The target is a HybE-family [NiFe] hydrogenase assembly chaperone from Marinobacterium: MTEQDSAAEILQVYREATARMAGLPMYNPALEPAMFGWQQLDGAQVGILILPWCLNLVWRPDESGLMPPKGESCVLSLASGEYEGIVAYNESVGHYGSASLLSDTRGLQSQADAQSLAAEIAALIFTAPQPSTDKDSAAPDAAAQAENPRRRELFRRMLGASQGK

The starting binder is a nanobody, numbered sequentially along its chain: QVQLQESGGGLVQAGGSLRLSCAASGSTSGIIQMGWYRQAPGKQRELVAVIVNTTPIYADSVKGRFTISRDNAKNTVYLQMDSLRPEDTAVYYCNAVLEDDGYNVYWGQGTQVTVSS

Modelled complex:
Amino acid sequence: MTEQDSAAEILQVYREATARMAGLPMYNPALEPAMFGWQQLDGAQVGILILPWCLNLVWRPDESGLMPPKGESCVLSLASGEYEGIVAYNESVGHYGSASLLSDTRGLQSQADAQSLAAEIAALIFTAPQPSTDKDSAAPDAAAQAENPRRRELFRRMLGASQGK
Amino acid sequence: QVQLQESGGGLVQAGGSLRLSCAASGSTSGIIQMGWYRQAPGKQRELVAVIVNTTPIYADSVKGRFTISRDNAKNTVYLQMDSLRPEDTAVYYCNAVLEDDGYNVYWGQGTQVTVSS
């Protein structure tokens, strides 16, 4: 099974869900299901699932027998830290992990806005955090912070909420 | 794979009150939404009230009269219906949405609420 086939199986589950979810107040009709940044990492394929009602980190382990039962907690280790999610199951996909990144999409005005946000999240979660070399001298990249500080602050809040400790 | 069991329906006079309960059983840890829809004879099923995550959402026609609440430890949602009107007469269906099986939607069998004038 190719990486594209693996993402497509998951995405189809959620395309089928849109008719069921479209009547709900949290549904954002400016969005449609899409997978962003689907890639093979150590032990799993991982990507960001864009839905009209949320953005989720989803992962499909290389060995499906390693996942806990549906509904139990599971953890994905990324360069940026660990992400706790819930085990999901679908007959076509098998067991896979899902963790919340954004639970309210109504502030996103278009699919392009959602794709742009997913790209920013991916850049943070798939790369290591900036290291601190001293206890009192940890300085963030001033140039990166100055470019879009409001968006970066929201991003840290979202990422901090999904990381332990 | 969730089963929903409603209770608390019945016959009540206009101005009266009823409290509906819906207990979820099975694989309930993935429930992201629970609540109530209703269907009157000859009409389409319509939203009454749901809790999405922790946020209650009400249809305009019931705001101020109905109150939804959830006991997560019991996986049970309640609908307190006060100031009932004849137009509230319907079959009330419990609803649940599960994130861990692709946002499948589950329905109870329904409980009849009849409000006499």
């Amino acid at each position: 099974m190719t990486e594209q086939d693996s993402a497509a199986e998951i995405l189809q589950v959620y395309r089928e869900a849109t008719a069921r979810m479209a009547g709900l107040p949290m549904y954002n009709p400016a969005l449609e299901p899409a997978m962003f940044g689907w890639q093979q990492l150590d032990g799993a394929q991982v990507g960001i699932l864009i839905l009209p009602w949320c953005l989720n980190l989803v992962w499909r382990p290389d060995e499906s027998g390693l996942m806990p039962p549906k509904g139990e907690s599971c953890v994905l280790s990324l360069a940026s830290g660990e992400y706790e999610g819930i085990v999901a199951y679908n007959e076509s996909v098998g067991h896979y992990g899902s963790a919340s990144l954004l639970s309210d999409t109504r502030g996103l005005q278009s699919q392009a806005d959602a794709q742009s946000l997913a790209a920013e999240i991916a850049a943070l979660i798939f790369t290591a955090p900036q290291p601190s070399t001293d206890k009192d001298s940890a300085a963030p990249d001033a140039a990166a912070q100055a470019e879009n500080p409001r968006r970066r602050e929201l991003f840290r809040r979202m990422l901090g909420a999904s990381q332990g400790k | 794979q969730v089963q929903l069991q409603e209770s608390g329906g019945g016959l009540v006079q206009a101005g009266g009150s009823l409290r509906l309960s819906c207990a979820a059983s099975g694989s309930t840890s993935g429930i992201i939404q629970m609540g109530w829809y209703r269907q009157a004879p000859g009409k389409q099923r319509e939203l009454v009230a749901v809790i999405v995550n922790t946020t209650p959402i009400y249809a305009d026609s019931v705001k101020g009269r109905f109150t939804i609440s959830r006991d997560n430890a019991k996986n049970t949602v309640y609908l307190q219906m006060d100031s009932l009107r004849p137009e509230d007469t319907a079959v009330y269906y419990c609803n649940a949405v599960l994130e861990d099986d692709g946002y499948n939607v589950y329905w109870g069998q329904g409980t009849q609420v009849t409000v006499s004038s």

All structures and effects here are predicted, and none comes from a binding measurement.

We begin by changing the binder's Gln33 to Thr in CDR1 and Asp100 to Thr in CDR3. Gln33 grazes target Leu24, while Asp100 rests against target Lys70 and Ala88 and pairs its backbone with Tyr89. Computed binding goes up sharply, and this variant becomes the baseline. Thr33 now meets target Met26, and Thr100 keeps the backbone bond while touching Lys70 and Ile86. Threonine's methyl group may suit both greasy spots, though we cannot divide the credit.

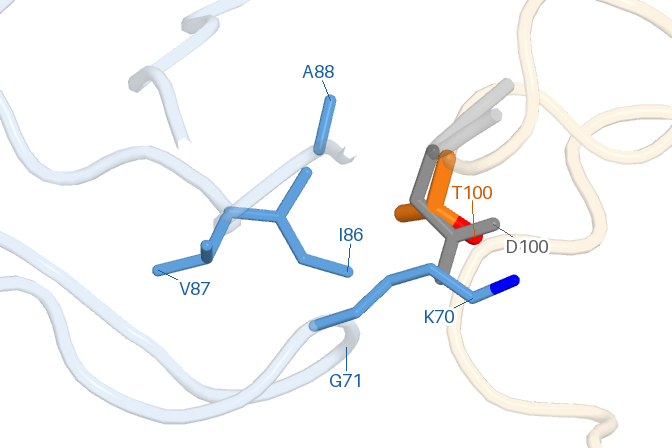
Asp100 to Thr near target Lys70, Ile86 and Ala88, with the old side chain gray, the new one orange and the target's residues blue. Only one of the repeated predictions is pictured each time, with dashes for its possible hydrogen bonds; the discussion ignores those that don't recur across predictions.

Next we change Glu99 to Pro in CDR3, where the glutamate hydrogen-bonds to target Ser98. The modelled interface deteriorates badly. Proline finds no lasting contact, and its ring probably also constrains the loop just before Thr100.

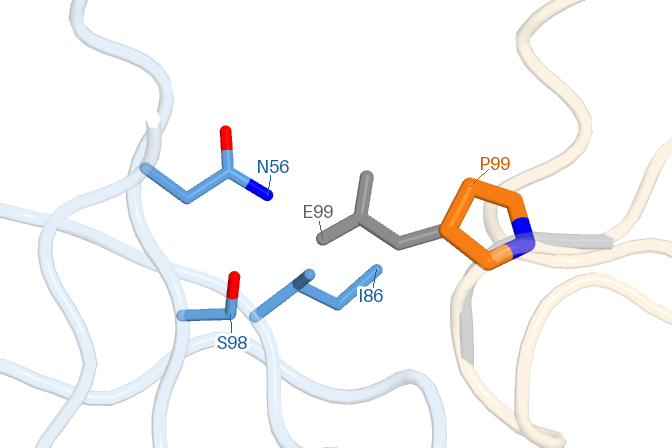
Glu99 to Pro, with target Asn56, Ile86 and Ser98.

Now Glu99 to Pro comes with Val52 to Ile in CDR2 and Asn104 to Ala in CDR3. Glu99 bonds to target Ser98, Val52 lies against Met26, and Asn104 hydrogen-bonds to Arg20. The predicted effect is strongly negative, and the complex cannot be placed reliably. The proline was damaging alone, so we learn little about its companions.

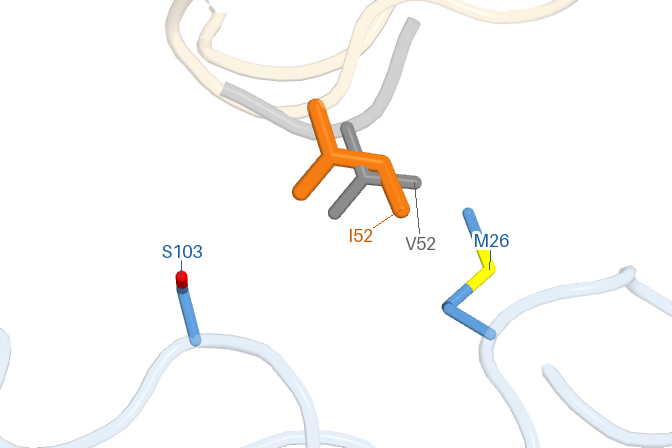
Val52 to Ile beside target Met26 and Ser103.

Consider Ser29 to Asn in CDR1, Thr54 to Gly in CDR2 and Tyr103 to Arg in CDR3. Ser29 touches target Gly71, and Thr54 has no regular partner. Tyr103 sits among target Tyr14, Met21, Leu51 and Trp53, bonding to Asn56 and, through its backbone, to Arg20. This variant is predicted to bind far worse. No trustworthy arrangement emerges, but a charge in that hydrophobic pocket is a reasonable suspect.

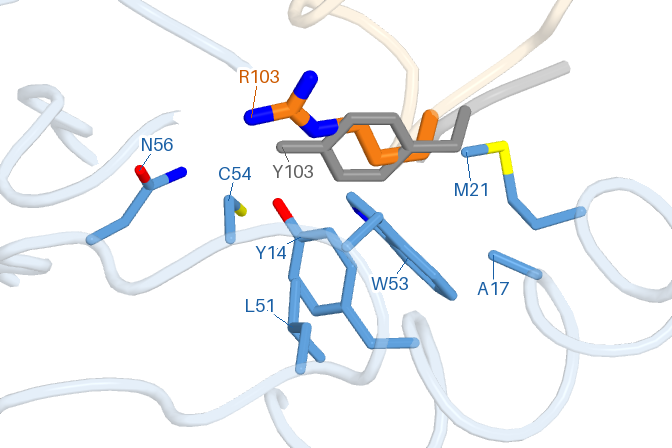
Tyr103 to Arg among target Tyr14, Met21, Leu51 and Trp53.

We turn to Thr33 to Tyr, Glu99 to Phe and Asn104 to Ala, whose old side chains meet target Met26, Ser98 and Arg20, respectively. The modelled interaction gets much weaker. Tyr33 reaches target Met21, Met26 and Trp53, Phe99 lies on Ile86 and Ser98, and Ala104 hardly reaches Arg20. The lost hydrogen bonds or the added bulk may outweigh the new packing.

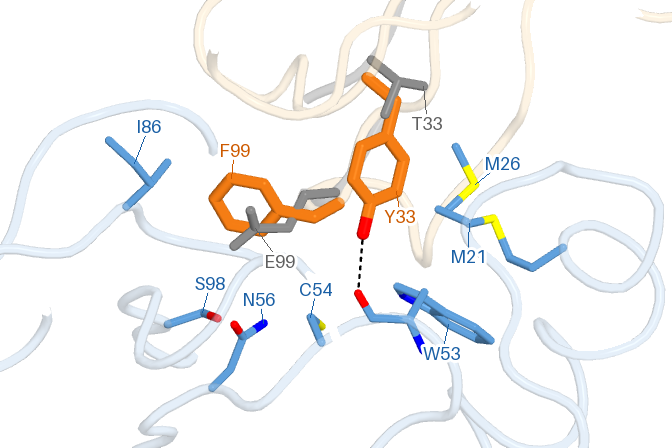
Glu99 to Phe and Thr33 to Tyr, with target Met21, Met26, Trp53, Ile86 and Ser98.

Another variant combines Thr33 to Val, Thr100 to Tyr and Gly102 to Asp. Thr33 touches target Met26, Thr100 holds Lys70, Ile86 and the Tyr89 backbone, and the backbone of Gly102 bonds to Arg20. Computed binding goes down steeply. Asp102 adds contacts with target Val13 and Asn90, but Val33 only skims Met26, and Tyr100 gives up both Lys70 and the backbone pairing. The ring may be too large to lie along that target strand.

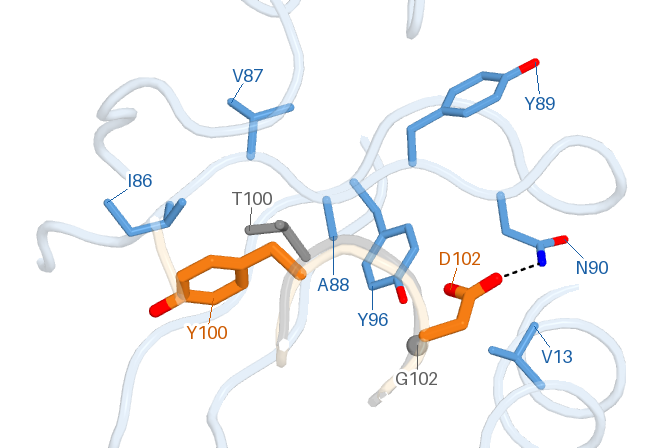
Thr100 to Tyr and Gly102 to Asp, with target Val13, Ile86, Ala88, Tyr89 and Asn90.

Now take Ile32 to Tyr in CDR1, together with Gly102 to Pro and Asn104 to Ala. Ile32 has no consistent contact, while the other two hydrogen-bond to target Arg20. The modelled interface improves, and we carry all three forward in the baseline. Tyr32 covers target Met21 and Trp53 and bonds to the Trp53 backbone. Pro102 retains the Arg20 bond and nestles against Val13, Tyr14 and Asn90, while Ala104 gives up its bond. Added hydrophobic packing plausibly explains the gain, though no change is isolated.

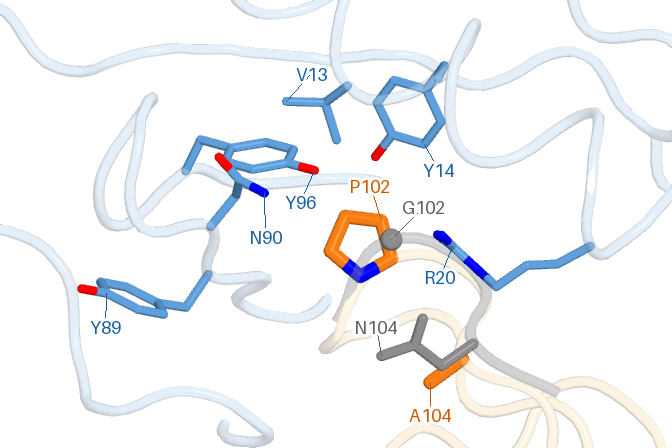
Gly102 to Pro and Asn104 to Ala, with target Val13, Tyr14, Arg20 and Asn90.

From here we try Tyr32 to Asn, Val52 to Ile and Tyr103 to Gln. Both tyrosines touch target Met21 and Trp53, and Val52 touches Met26. The predicted effect is negative. The binder shifts: Asn32 bonds to the backbone of target Ser103, Ile52 stays on Met26, and Gln103 leaves the pocket, holding only Arg20. Small amides probably cannot cover the surface that the two rings did.

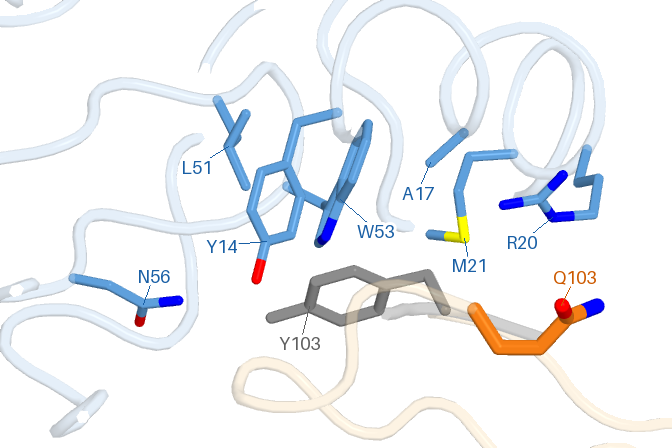
Tyr103 to Gln, with target Tyr14, Arg20, Met21 and Trp53.

Then come Ser29 to Thr and Thr100 to Tyr. Ser29 rests on target Gly71, while Thr100 touches Lys70, Ile86 and Ala88 and pairs with Tyr89. The modelled interaction gets considerably weaker. Thr29 makes only glancing contact, and Tyr100 lies against target Gly71 and Ile86, again without the backbone bond. That repeat points toward a size limit at position 100.

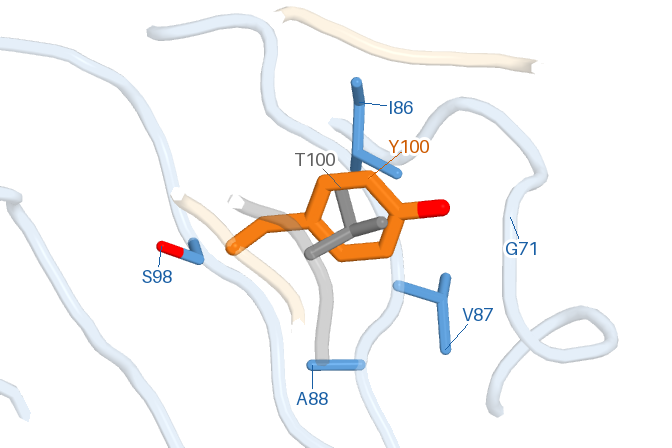
Thr100 to Tyr near target Gly71, Ile86 and Ala88, with the old binder overlaid on the new pose.

What about Tyr32 to Phe with Pro102 to Gly? Tyr32 covers target Met21 and Trp53 and bonds to the latter, and Pro102 touches Val13, Tyr14 and Asn90. Computed binding is essentially unchanged, so the baseline stays. Phe32 keeps the packing and adds target Cys54, while Gly102 keeps only its bond to Arg20. Neither the hydroxyl nor the proline ring seems essential, although new bonds to target Asn56 and Ser98 may mask a cost.

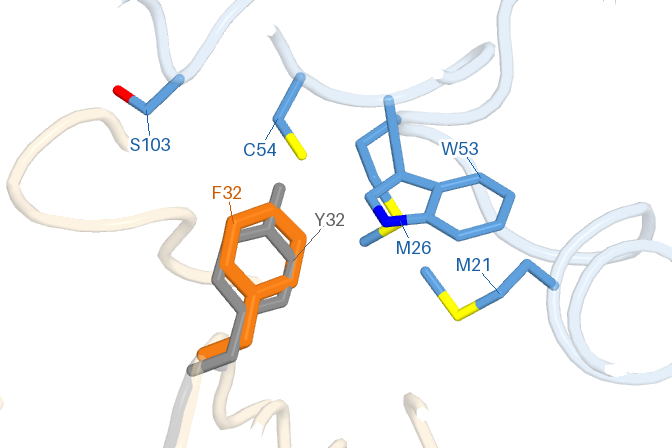
Tyr32 to Phe beside target Met21, Trp53 and Cys54.

We next combine Gly30 to Asn in CDR1, Tyr32 to Ile and Tyr103 to Asp. Gly30 brushes target Ile86, and the tyrosines share Met21 and Trp53. This binder is predicted to bind much worse. It shifts on the target, with Asn30 still hardly engaged and Ile32 against target Trp53 and Ser103. Asp103 forms a salt bridge with target Lys70, which seems poor compensation for vacating the hydrophobic pocket.

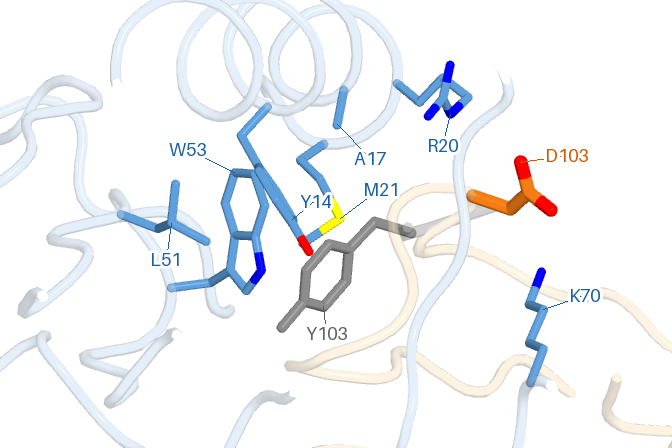
Tyr103 to Asp, with target Tyr14, Met21, Trp53 and Lys70.

Now we make Val52 to Ile by itself, where the valine touches target Met26. Computed binding goes up, giving us a new baseline. Ile52 keeps Met26 and extends to target Ser103 and Asp104, while the binder's Tyr32 and Tyr103 gain hydrogen bonds. One extra carbon probably fills spare room, a benefit that other changes may have hidden earlier.

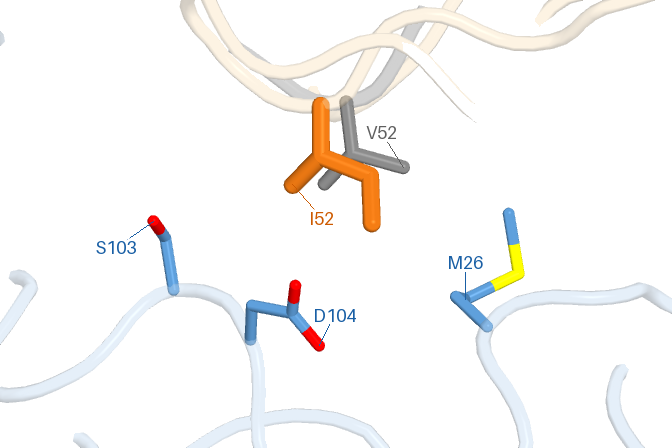
Val52 to Ile, with target Met26, Ser103 and Asp104.

Our next pair is Thr33 to Val and Asp101 to Phe in CDR3. Thr33 lies on target Met26, and Asp101 forms a salt bridge with Lys70. The modelled interface deteriorates. Both replacements touch the same partners, but the charge pair is gone, and Thr100 loses its backbone bond to target Tyr89. The aspartate may help hold this stretch of loop in place.

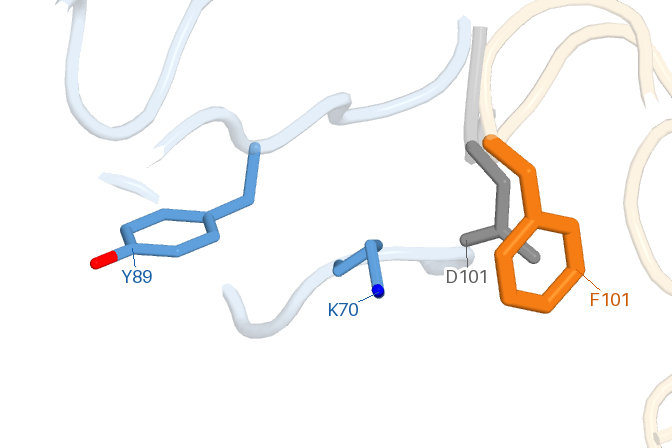
Asp101 to Phe, with target Lys70 and Tyr89.

In CDR2 we change Val50 to Trp, replacing a small side chain that rests on target Pro25. The predicted effect is markedly negative. Trp50 spreads across target Leu24, Pro25 and Met26, but the binder's Ile52 loses Met26 and its Ile57 loses Arg106. The large ring appears to gain contacts by displacing its neighbors.

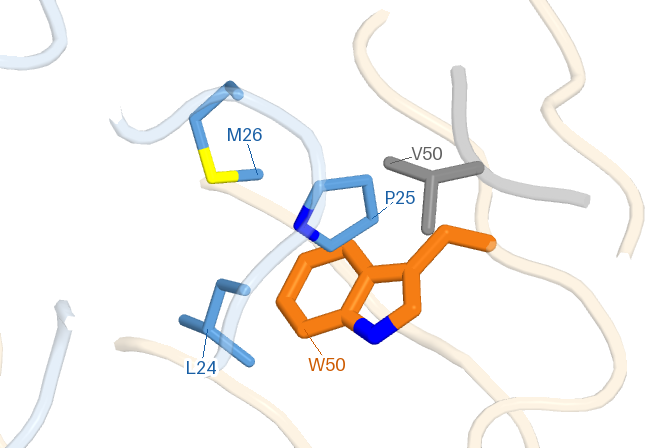
Val50 to Trp against target Leu24, Pro25 and Met26.

Back in CDR1, we try Ser29 to Asn and Gly30 to Phe. Ser29 touches target Gly71, and Gly30 only just reaches Ile86. The modelled interaction gets weaker. Asn29 bonds to the Gly71 backbone and Phe30 settles on Ile86, while Thr100 loses target Ala88. These contacts do not readily explain the decline.

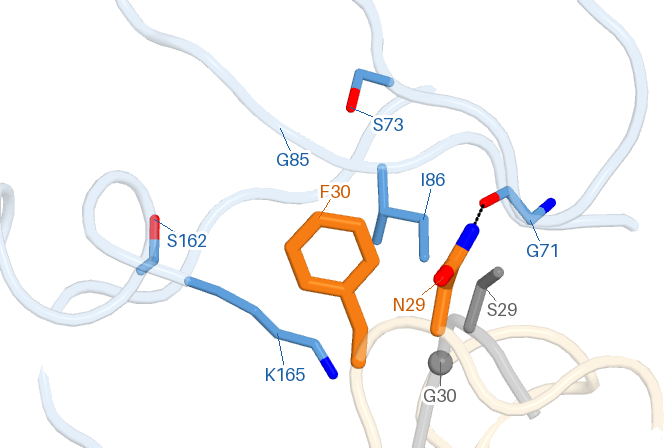
Gly30 to Phe and Ser29 to Asn near target Gly71 and Ile86.

We change Thr100 to Phe alone, where threonine touches target Lys70, Ile86 and Ala88 and pairs with Tyr89. Computed binding goes down a long way. Phe100 keeps all of these except Lys70, but over in CDR1, Ser29 loses target Gly71 and Tyr32 loses both hydrogen bonds. As with tyrosine here, a bulky ring seems to disturb the surrounding fit.

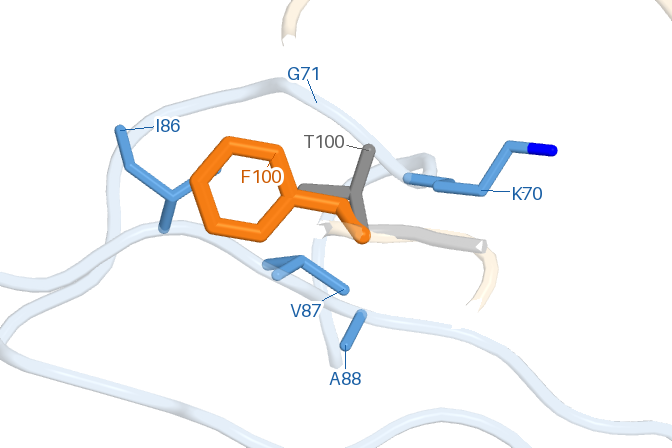
Thr100 to Phe, with target Lys70, Gly71, Ile86 and Ala88.

The best design is therefore the baseline carrying Thr33, Thr100, Tyr32, Pro102, Ala104 and Ile52. It has a confidently modelled interface and is predicted to bind far better than the starting nanobody: QVQLQESGGGLVQAGGSLRLSCAASGSTSGIYTMGWYRQAPGKQRELVAVIINTTPIYADSVKGRFTISRDNAKNTVYLQMDSLRPEDTAVYYCNAVLETDPYAVYWGQGTQVTVSS

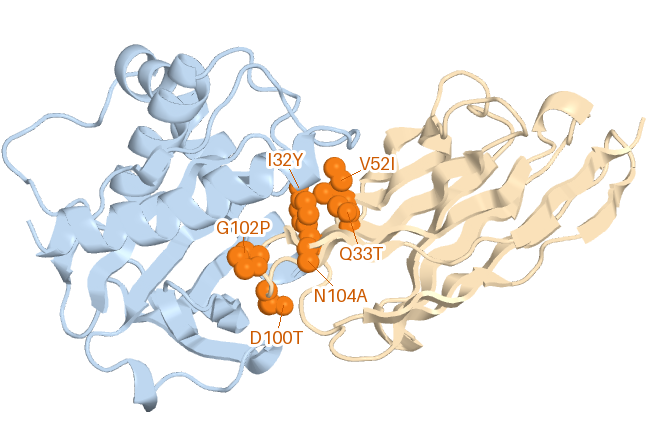
The whole final complex, target pale blue and binder pale orange, with side chains that differ from the start as orange spheres.

So what does this target want? The predictions favor aromatic rings on its hydrophobic patch around Met21 and Trp53: tyrosine at binder position 103, and tyrosine or perhaps phenylalanine at 32. Along the target's Ile86 to Tyr89 strand, they favor a compact threonine at binder position 100 with its backbone paired, flanked by Glu99 and by Asp101 facing target Lys70. Binder position 102 bonds to target Arg20 through its backbone and appears to accept proline or glycine. Around target Pro25 and Met26, they favor modest side chains, namely the binder's Thr33, Val50 and Ile52.

The clearest things to avoid, on these predictions, are proline at binder position 99 and large rings at 50 or 100. Variants that replace Tyr103 with a charged or small polar residue also fare poorly, though always alongside other changes. Extra contacts seem to help most when they leave the neighboring ones intact.